User: My target is a MarR family transcriptional regulator from Mycobacterium: MSTTDAAALRRRSRVAFGQDYQLEVMLLVADAEGVVHQKAVAAELGLSPSNVQTPWDRLVDLGLLTFELRDKGRHKCFKRARSSGWEYARELAGSLWQSHPTYWQAEI

My starting binder is a nanobody: QVQLVESVGGLVQPGDSLRLSCAASGPTDGILSAAWFRQVPGKEREFVSHIIISGRTKYADSVEGRFTISRDSAKRTVYLQMNTLAPEDTAAYYCAAAPRLPFRASRPEKYDSWGQGTLVTVSS

Here is the predicted structure of the unmutated complex.
């Protein structure tokens, strides 16, 4: 039985952050250039607005997304703050590509 | 760095199918997105398809419904299944990979690693 990479990614997100979609929201925000808004992230990830709401609000509450301006349409636009948290998210996701974990090895 | 090697392409007839593979070697534990591009000499590299680690895929309009991208993380390989090939699909095909989930993943500058390319020719 093959396990999808999506299921593994979301399990990693639950373990690290307590939320299914936190990790992939962080991964996409980490690549943002300039301003970013919540609906663009949801659309790019193929997620519903409700799936992105909690992850988004957490990033704002932590100061990892800071309000920048309101587009003359409907969107609040945010800027990504600098943080080692973005590298941490990439590290968590990157280990999912490994085909054979090494048991009994200390890799530190 | 990550090295990408495409399978041998080929010469096929219109309507045929062909499957390309792209094997990754080296430090592959940071690959979060992969893509296929193609290029006809004298033209800009054209986006074909991409896949990210969550399994979400995107396709260029010209290939949607005919081509399928997939990945096998255990084999460190990305595939492009090309069905219903037509002469306009003739090109050098390149696989690409990045350690990020890129916005605007159809842009070639979003990818860090590239294969050397493999020629697919569809003749009449």
């Amino acid at each position: 039985m093959s396990t999808t990479d999506a299921a593994a990614l979301r399990r990693r997100s639950r373990v690290a952050f307590g939320q299914d979609y936190q990790l992939e929201v962080m991964l996409l925000v980490a690549d943002a250039e300039g301003v970013v808004h919540q609906k663009a992230v949801a659309a790019e990830l193929g997620l519903s607005p409700s799936n992105v709401q909690t992850p988004w609000d957490r990033l704002v509450d932590l100061g990892l997304l800071t309000f920048e301006l309101r587009d003359k349409g409907r969107h609040k636009c945010f800027k990504r703050a600098r943080s080692s948290g973005w590298e941490y998210a990439r590290e968590l996701a990157g280990s999912l590509w490994q085909s054979h974990p090494t048991y009994w090895q200390a890799e530190i | 760095q990550v090295q990408l090697v495409e399978s041998v392409g080929g010469l096929v007839q219109p309507g045929d199918s062909l499957r390309l593979s792209c094997a990754a070697s080296g430090p592959t534990d940071g690959i979060l997105s992969a893509a296929w591009f193609r290029q006809v000499p004298g033209k800009e590299r054209e986006f074909v398809s991409h896949i990210i680690i969550s399994g979400r895929t995107k396709y260029a309009d010209s290939v949607e419904g005919r081509f399928t991208i997939s990945r096998d993380s255990a084999k460190r390989t990305v595939y492009l299944q090309m069905n219903t090939l037509a002469p306009e699909d003739t090109a050098a095909y390149y696989c690409a990979a990045a350690p990020r989930l890129p916005f605007r993943a159809s842009r070639p500058e979003k990818y860090d690693s590239w294969g050397q390319g493999t020629l697919v020719t569809v003749s009449s």

Where does it sit?

Reply: Nothing here comes from an assay: the structures and all effects on binding are a model's predictions. Numbering runs sequentially along each chain, not by an antibody scheme.

The site is mostly helical. The binder's CDR1 loop lies against target Ala93, Trp97 and Gln98. CDR2 meets target Leu9, Leu96 and Glu44 through Gly46. CDR3 covers a nonpolar patch around target Leu28 and forms salt bridges with Asp31 and Glu33 beside it. Framework residues Arg71 and Ser73 hold target Asp5.

User: Call the best design at each step the parent sequence. Is p.Asp29Ser predicted to be a stronger binder than the parent sequence?

Reply: No, equivalent. Asp29 in CDR1 rests against target Gln98, while serine finds no lasting partner, which suggests that this contact adds little. The parent sequence stays.

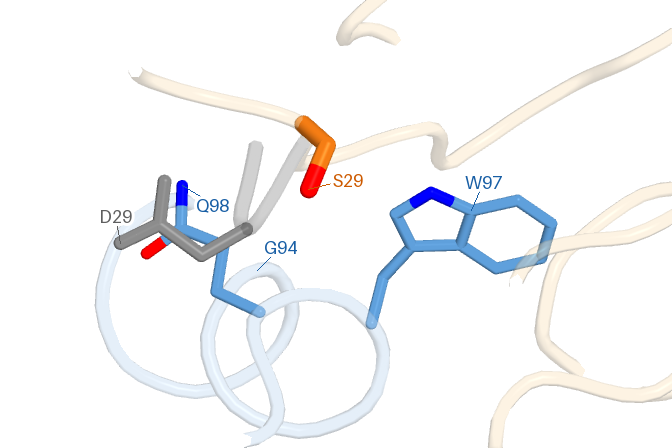
The p.Asp29Ser mutation near target Gly94, Trp97 and Gln98, with the old side chain gray, the new one orange and target residues blue. Here and below, any dashes link polar atoms that lie close in one sampled model; the description keeps to bonds found in a majority of the models.

User: In what direction, if any, would p.Ser54Asp move predicted binding?

Reply: Sharply downward. Ser54 in CDR2 grazes target Ala6, Leu9, Arg10 and Glu24. The variant has no reliable pose, so repulsion between aspartate and target Glu24 is only a possible cause.

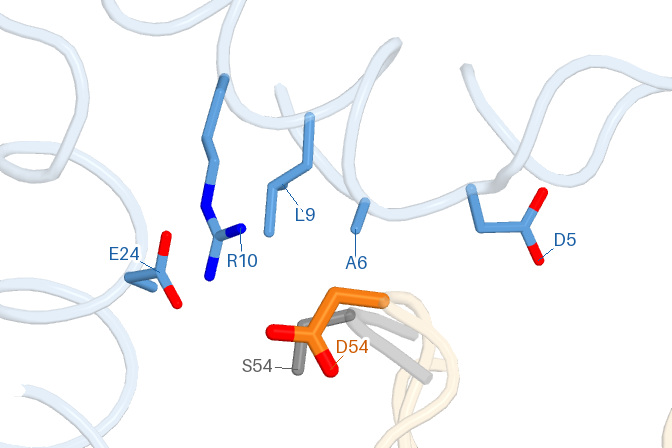
The p.Ser54Asp variant overlaid on the parent pose, near target Ala6, Arg10 and Glu24.

User: Up, down, or flat: how does p.Thr28Met/p.Arg56His affect modelled binding?

Reply: Up, making this the parent sequence. In CDR1, Thr28's packing against target Trp97 gives way to a hydrogen bond from Met28's backbone. In CDR2, His56 still lies on target Leu45 and Gly46, without arginine's hydrogen bond to the Glu44 backbone.

Binder Ile52, Lys58 and Leu101 gain packing against target Leu45, Glu44 and Glu24, respectively, while binder Ile31 leaves target Trp97 and Ile53 leaves target Leu9 and Leu96. The loops may settle better overall, but neither mutation can take sole credit.

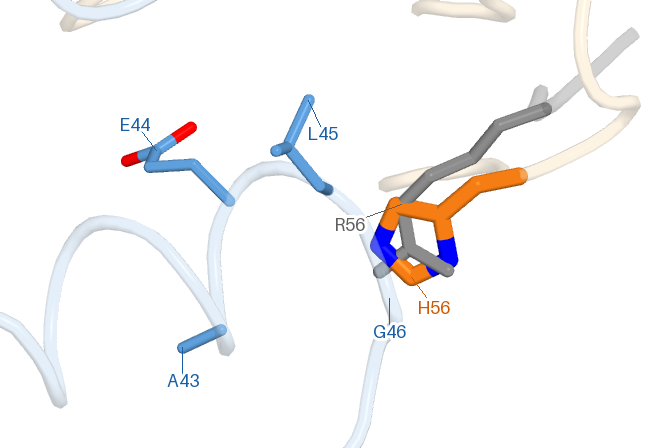
The p.Arg56His mutation beside target Glu44, Leu45 and Gly46.

User: How should p.Gly30Phe/p.His56Leu/p.Leu101Tyr/p.Pro102Asn rank against the parent sequence?

Reply: Below it in predicted binding. Where Gly30 only brushes target Trp97, phenylalanine reaches Ala93 and the target helix from Asp5 to Arg12. Tyr101 in CDR3 keeps leucine's partners and adds target Leu45. However, Leu56 only skims histidine's partners, and Asn102 loses proline's light touch on target Leu28 and Asp31.

The pose shifts, and binder Phe103 loses both target Val36 and its backbone hydrogen bond to target Asp31. The added bulk may gain contacts at the expense of more useful ones.

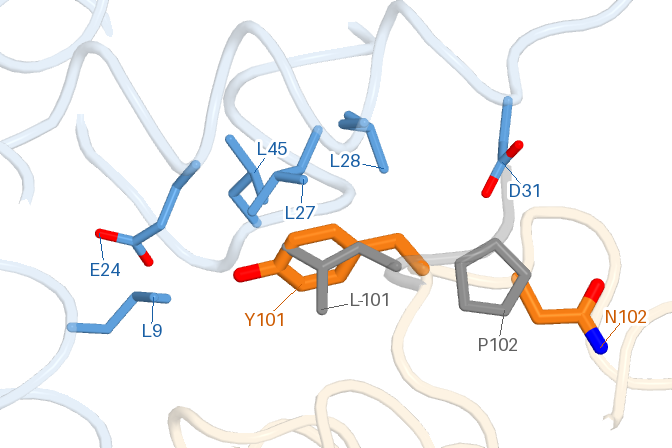
The p.Leu101Tyr/p.Pro102Asn mutations near target Glu24, Leu27, Leu28, Asp31 and Leu45.

User: I'm deciding whether to order p.Ser54Tyr. Is it expected to bind better or worse?

Reply: Much worse; predicted binding drops, and no dependable pose emerges. Serine lies close to target Ala6, Arg10, Glu24 and Leu45, probably leaving too little room for an aromatic ring.

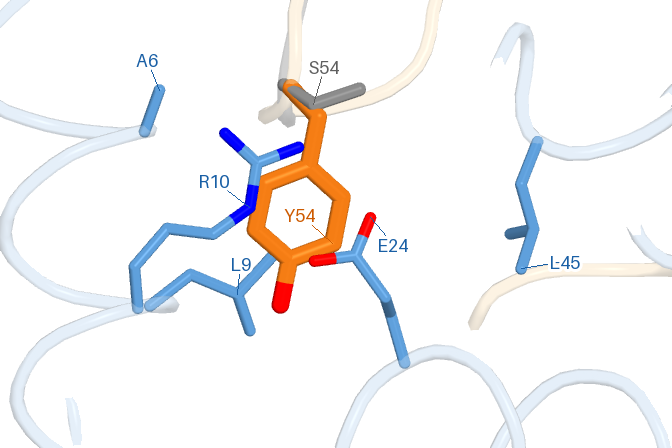
The p.Ser54Tyr variant overlaid on the parent pose, near target Arg10, Glu24 and Leu45.

User: Is p.Asp29Phe/p.Phe103Ile a stronger binder than the parent sequence?

Reply: No, it is predicted to be far weaker. Either residue at binder position 29 only grazes the target around Trp97. In CDR3, Ile103 keeps target Leu28 and the backbone bond to Asp31 and picks up Ala32, but loses phenylalanine's reach to target Val36, Ala40 and Glu44. The pose also moves. Isoleucine may be too short for this patch, though its effect isn't isolated.

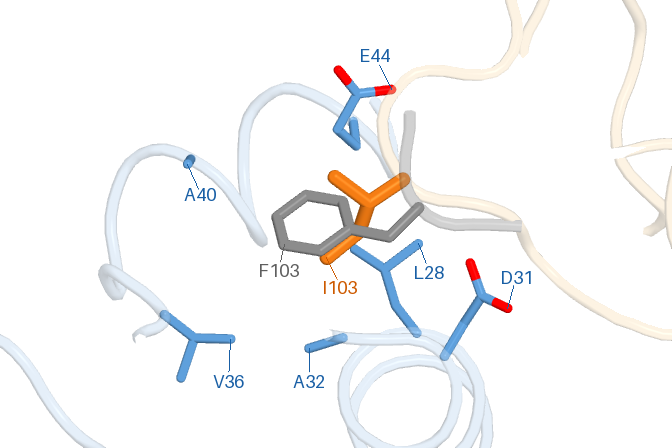
The p.Phe103Ile mutation among target Leu28, Asp31, Val36, Ala40 and Glu44.

User: Which way, if any, would p.Ile53Asn move binding?

Reply: Steeply downward in the prediction. Ile53 in CDR2 rests against target Asp5 in the parent sequence, and the variant cannot be placed with confidence. Asparagine is similar in size but polar, so nonpolar character seems to matter here.

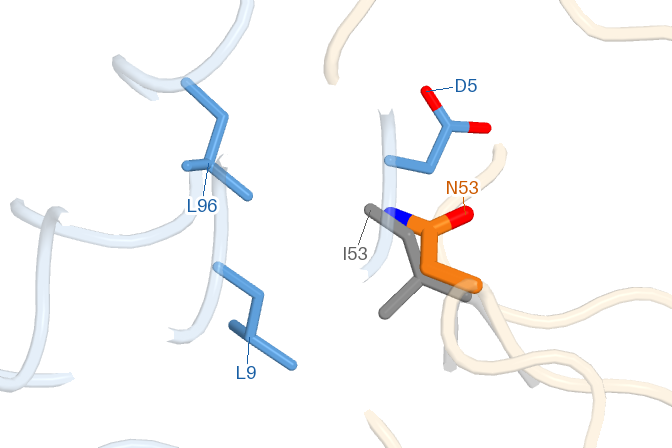
The p.Ile53Asn variant overlaid on the parent pose, near target Asp5, Leu9 and Leu96.

User: Up, down, or flat for p.Ile53Trp?

Reply: Predicted binding goes far down. Tryptophan trades target Asp5 for Ala6, Leu9, Arg10 and Glu24, while binder Lys58 loses its packing against target Glu44. The contacts don't readily explain so large a drop; perhaps the big ring disturbs how CDR2 sits.

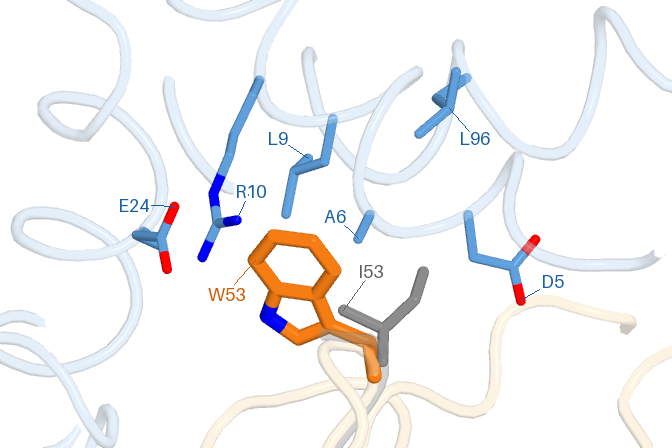
The p.Ile53Trp mutation among target Asp5, Ala6, Leu9, Arg10 and Glu24.

User: Where does p.Met28Thr/p.Ser54Asn/p.His56Arg/p.Phe103Ile rank against the parent sequence?

Reply: Below it in computed binding. Asn54 turns serine's light contacts into hydrogen bonds with target Glu24 and the Leu45 backbone, and Arg56 adds one to the backbone of target Ala43. But Thr28 loses the backbone bond to target Trp97, and Ile103 again misses target Val36, Ala40 and Glu44. The packing gained earlier by binder Ile52, Lys58 and Leu101 also goes. The new hydrogen bonds apparently don't repay these losses.

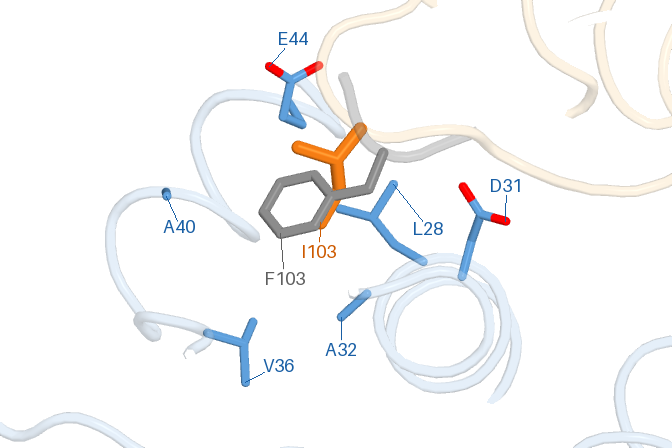
The p.Phe103Ile mutation near target Leu28, Ala32, Val36 and Ala40.

User: Before I order p.His56Leu/p.Pro102Val, does it bind better or worse?

Reply: Worse; expected binding drops. Leu56 keeps histidine's contacts with target Leu45 and Gly46, and Val102, like proline, only skims target Leu28 and Asp31. Binder Ile52 loses target Leu45. That loss may contribute, as may removing proline's restraint on CDR3.

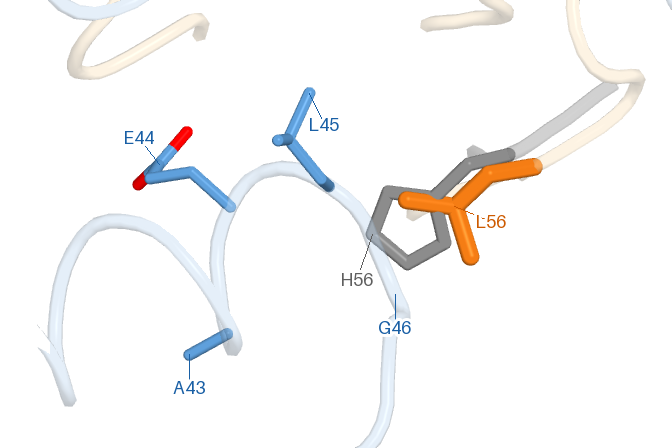
The p.His56Leu mutation beside target Glu44, Leu45 and Gly46.

User: Is p.Arg104Asn a stronger binder than the parent sequence?

Reply: Yes, it is predicted to be stronger, and it becomes the parent sequence. Both side chains at this CDR3 position merely brush target Glu44. Binder Leu32 gains contact with target Leu27, so the benefit may be indirect; the local contacts don't explain it.

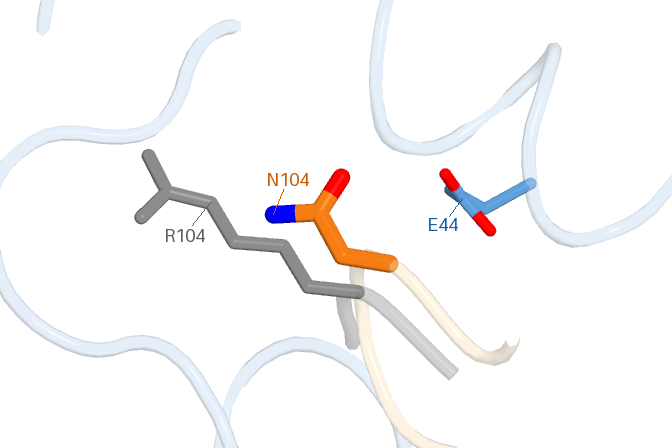
The p.Arg104Asn mutation near target Glu44.

User: In what direction, if any, would p.Asp29Ser/p.Ala98Val/p.Leu101Val/p.Tyr111Trp move binding?

Reply: Upward in the prediction, so all four mutations join the parent sequence. Ser29 keeps aspartate's contact with target Gly94. The smaller Val101 retains target Leu27 and Leu28 but releases the charged Glu24. Binder positions 98 and 111, in CDR3, have no persistent target contact before or after.

Binder Ile53 gains target Ala93 and Leu96, and binder Arg107 forms a salt bridge with target Glu33, although binder Leu32 leaves target Leu27. Reshaping CDR3 may improve the wider fit, but this step doesn't separate the mutations.

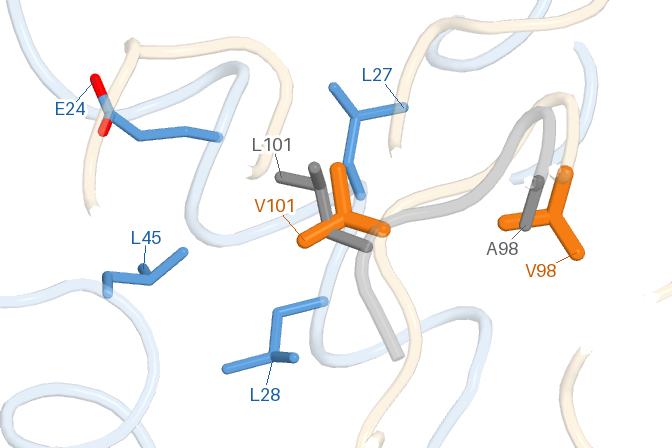
The p.Ala98Val/p.Leu101Val mutations with target Glu24, Leu27, Leu28 and Leu45.

User: Up, down, or flat: what does p.Leu32Ala/p.His56Glu/p.Phe103Leu/p.Lys110Ser do to predicted binding?

Reply: Far down, with no trustworthy pose. In the parent sequence, Leu32 touches target Ala93 and Trp97, His56 covers target Leu45 and Gly46, Phe103 fills the nonpolar patch, and Lys110 pairs with target Asp31 and Glu33. Shrinking nonpolar side chains while making the binder more negative plausibly suits this acid-rimmed site poorly.

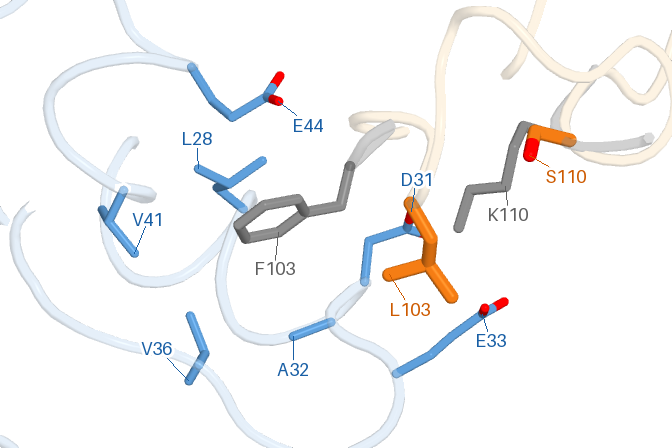
The p.Phe103Leu/p.Lys110Ser mutations overlaid on the parent pose, near target Leu28, Asp31, Glu33 and Val36.

User: How should p.Leu32Pro/p.Phe103Trp be ranked?

Reply: Below the parent sequence in modelled binding. Trp103 keeps most of phenylalanine's contacts, including the backbone bond. Pro32 holds target Trp97 but loses Ala93. Binder Ser29 also leaves target Gly94, and Ile53 leaves target Ala93 and Leu96. Proline may distort CDR1, though the larger ring could share the blame.

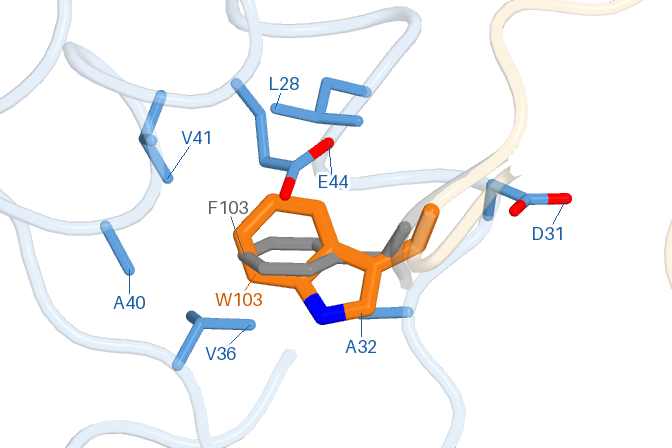
The p.Phe103Trp mutation among target Leu28, Asp31, Val36, Val41 and Glu44.

User: I'm considering ordering p.Ile52Ala/p.Lys58Arg. Better or worse?

Reply: Much worse; predicted binding drops and the pose is uncertain. Ile52 lies against target Leu45, which alanine probably cannot reach. Lys58 forms a salt bridge with target Glu44, and arginine keeps the charge but alters its geometry. Either CDR2 mutation could be responsible.

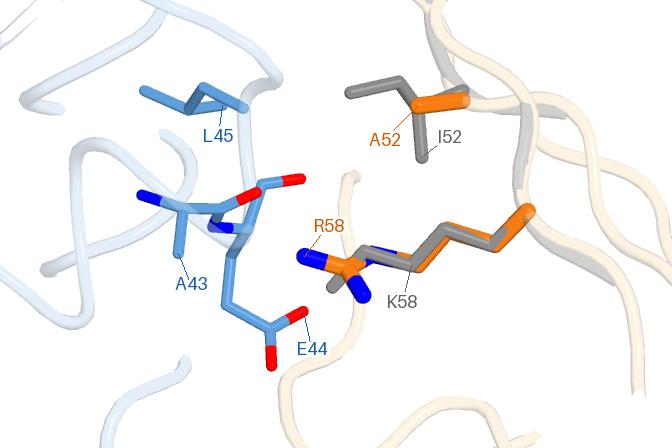
The p.Ile52Ala/p.Lys58Arg variant overlaid on the parent pose, beside target Ala43, Glu44 and Leu45.

User: Is p.Ile52Glu/p.Ile53Phe/p.His56Arg/p.Val101Ile stronger than the parent sequence?

Reply: No, far weaker by prediction, and without a reliable pose. Glu52 puts a charge where isoleucine meets target Leu45. Phe53 may crowd isoleucine's space among target Leu9, Leu27, Ala93, Leu96 and Trp97. Arg56 and Ile101 also enlarge side chains facing target Leu45 and Leu28, respectively, so no single cause stands out.

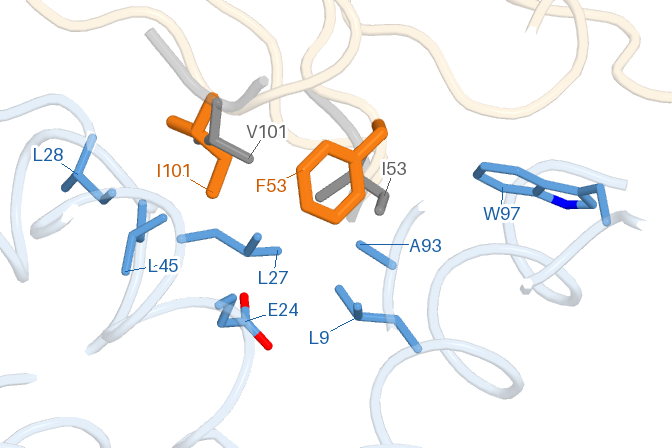
The p.Ile53Phe/p.Val101Ile mutations overlaid on the parent pose, near target Leu9, Leu27, Leu28 and Trp97.

User: Which way, if any, does p.Ser54Asn/p.Lys58Tyr move computed binding?

Reply: Sharply downward, leaving no convincing pose. Ser54 has only glancing contacts around target Glu24, whereas Lys58 makes a salt bridge to target Glu44 that tyrosine cannot. An earlier variant with Asn54 keeps a pose, which casts suspicion on losing lysine, though the backgrounds differ.

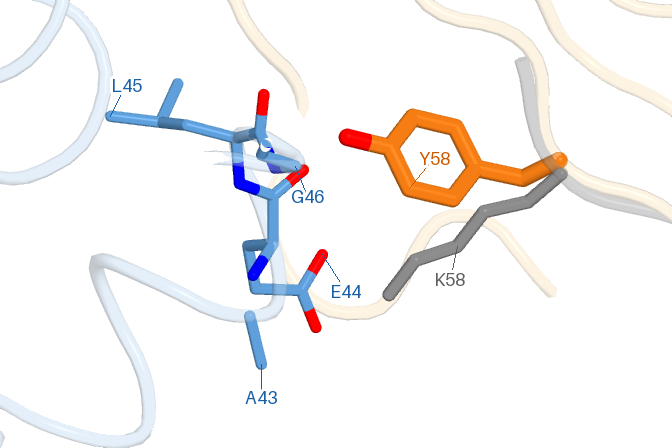
The p.Lys58Tyr mutation overlaid on the parent pose, beside target Glu44 and Leu45.

User: Up, down, or flat for p.Ser29Ala/p.Arg100Pro?

Reply: Far down in predicted binding. Binder position 29 switches from target Gly94 to Trp97. In CDR3, Pro100 touches target Leu27 but gives up arginine's salt bridge to target Asp31. Binder Lys110 gains a hydrogen bond to that aspartate's backbone, yet binder Met28 and Ser73 lose target Trp97, and Leu32 loses target Ala93. The missing charge and a constrained backbone are both plausible causes.

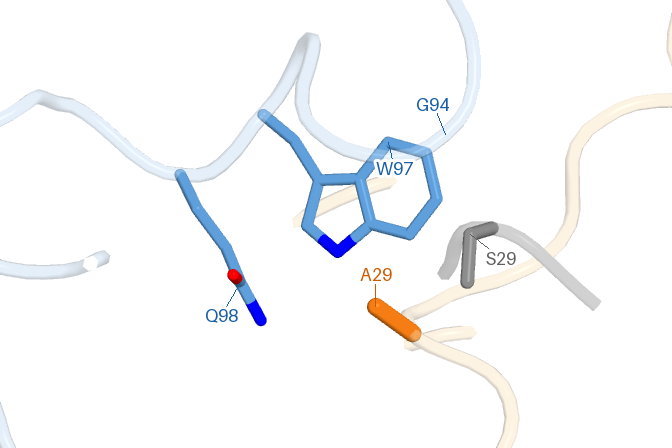
The p.Ser29Ala mutation near target Gly94, Trp97 and Gln98.

User: Which design comes out best overall?

Reply: It carries p.Thr28Met/p.Asp29Ser/p.Arg56His/p.Ala98Val/p.Leu101Val/p.Arg104Asn/p.Tyr111Trp and is predicted to bind far better than the start, with a confidently modelled interface.

Its sequence is: QVQLVESVGGLVQPGDSLRLSCAASGPMSGILSAAWFRQVPGKEREFVSHIIISGHTKYADSVEGRFTISRDSAKRTVYLQMNTLAPEDTAAYYCAAVPRVPFNASRPEKWDSWGQGTLVTVSS

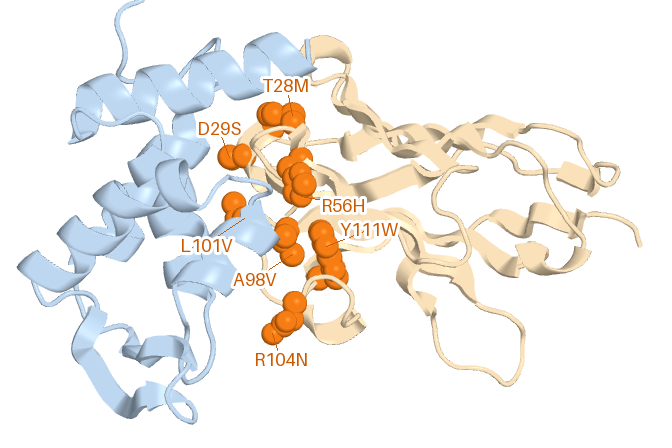
The whole final complex, with the target pale blue, the binder pale orange and side chains that differ from the start as orange spheres.

User: What does this target want from a binder?

Reply: The predictions favor closely fitted nonpolar side chains bordered by positive charges. Binder Phe103 spreads its ring over target Leu28, Ala32, Val36, Ala40 and Val41. Medium aliphatic residues suit the neighboring surfaces: Ile52 on target Leu45, Ile53 among target Leu9, Leu27 and Leu96, and Val101 on target Leu27 and Leu28. Binder Met28 and Leu32 cover target Trp97, while His56 lies over target Leu45 and Gly46.

Around the edge, binder Lys58 pairs with target Glu44, Arg71 with target Asp5, and Arg100, Arg107 and Lys110 with the target's Asp31 and Glu33 patch.

The clearest predicted warnings concern CDR2: keep isoleucine at 53 over asparagine or tryptophan, and a small serine at 54 over aspartate or tyrosine. Less directly, because the mutations come in groups, the predictions argue against replacing Phe103, Lys58 or Lys110, placing acids at binder positions 52 or 56, and putting proline at 32 or 100.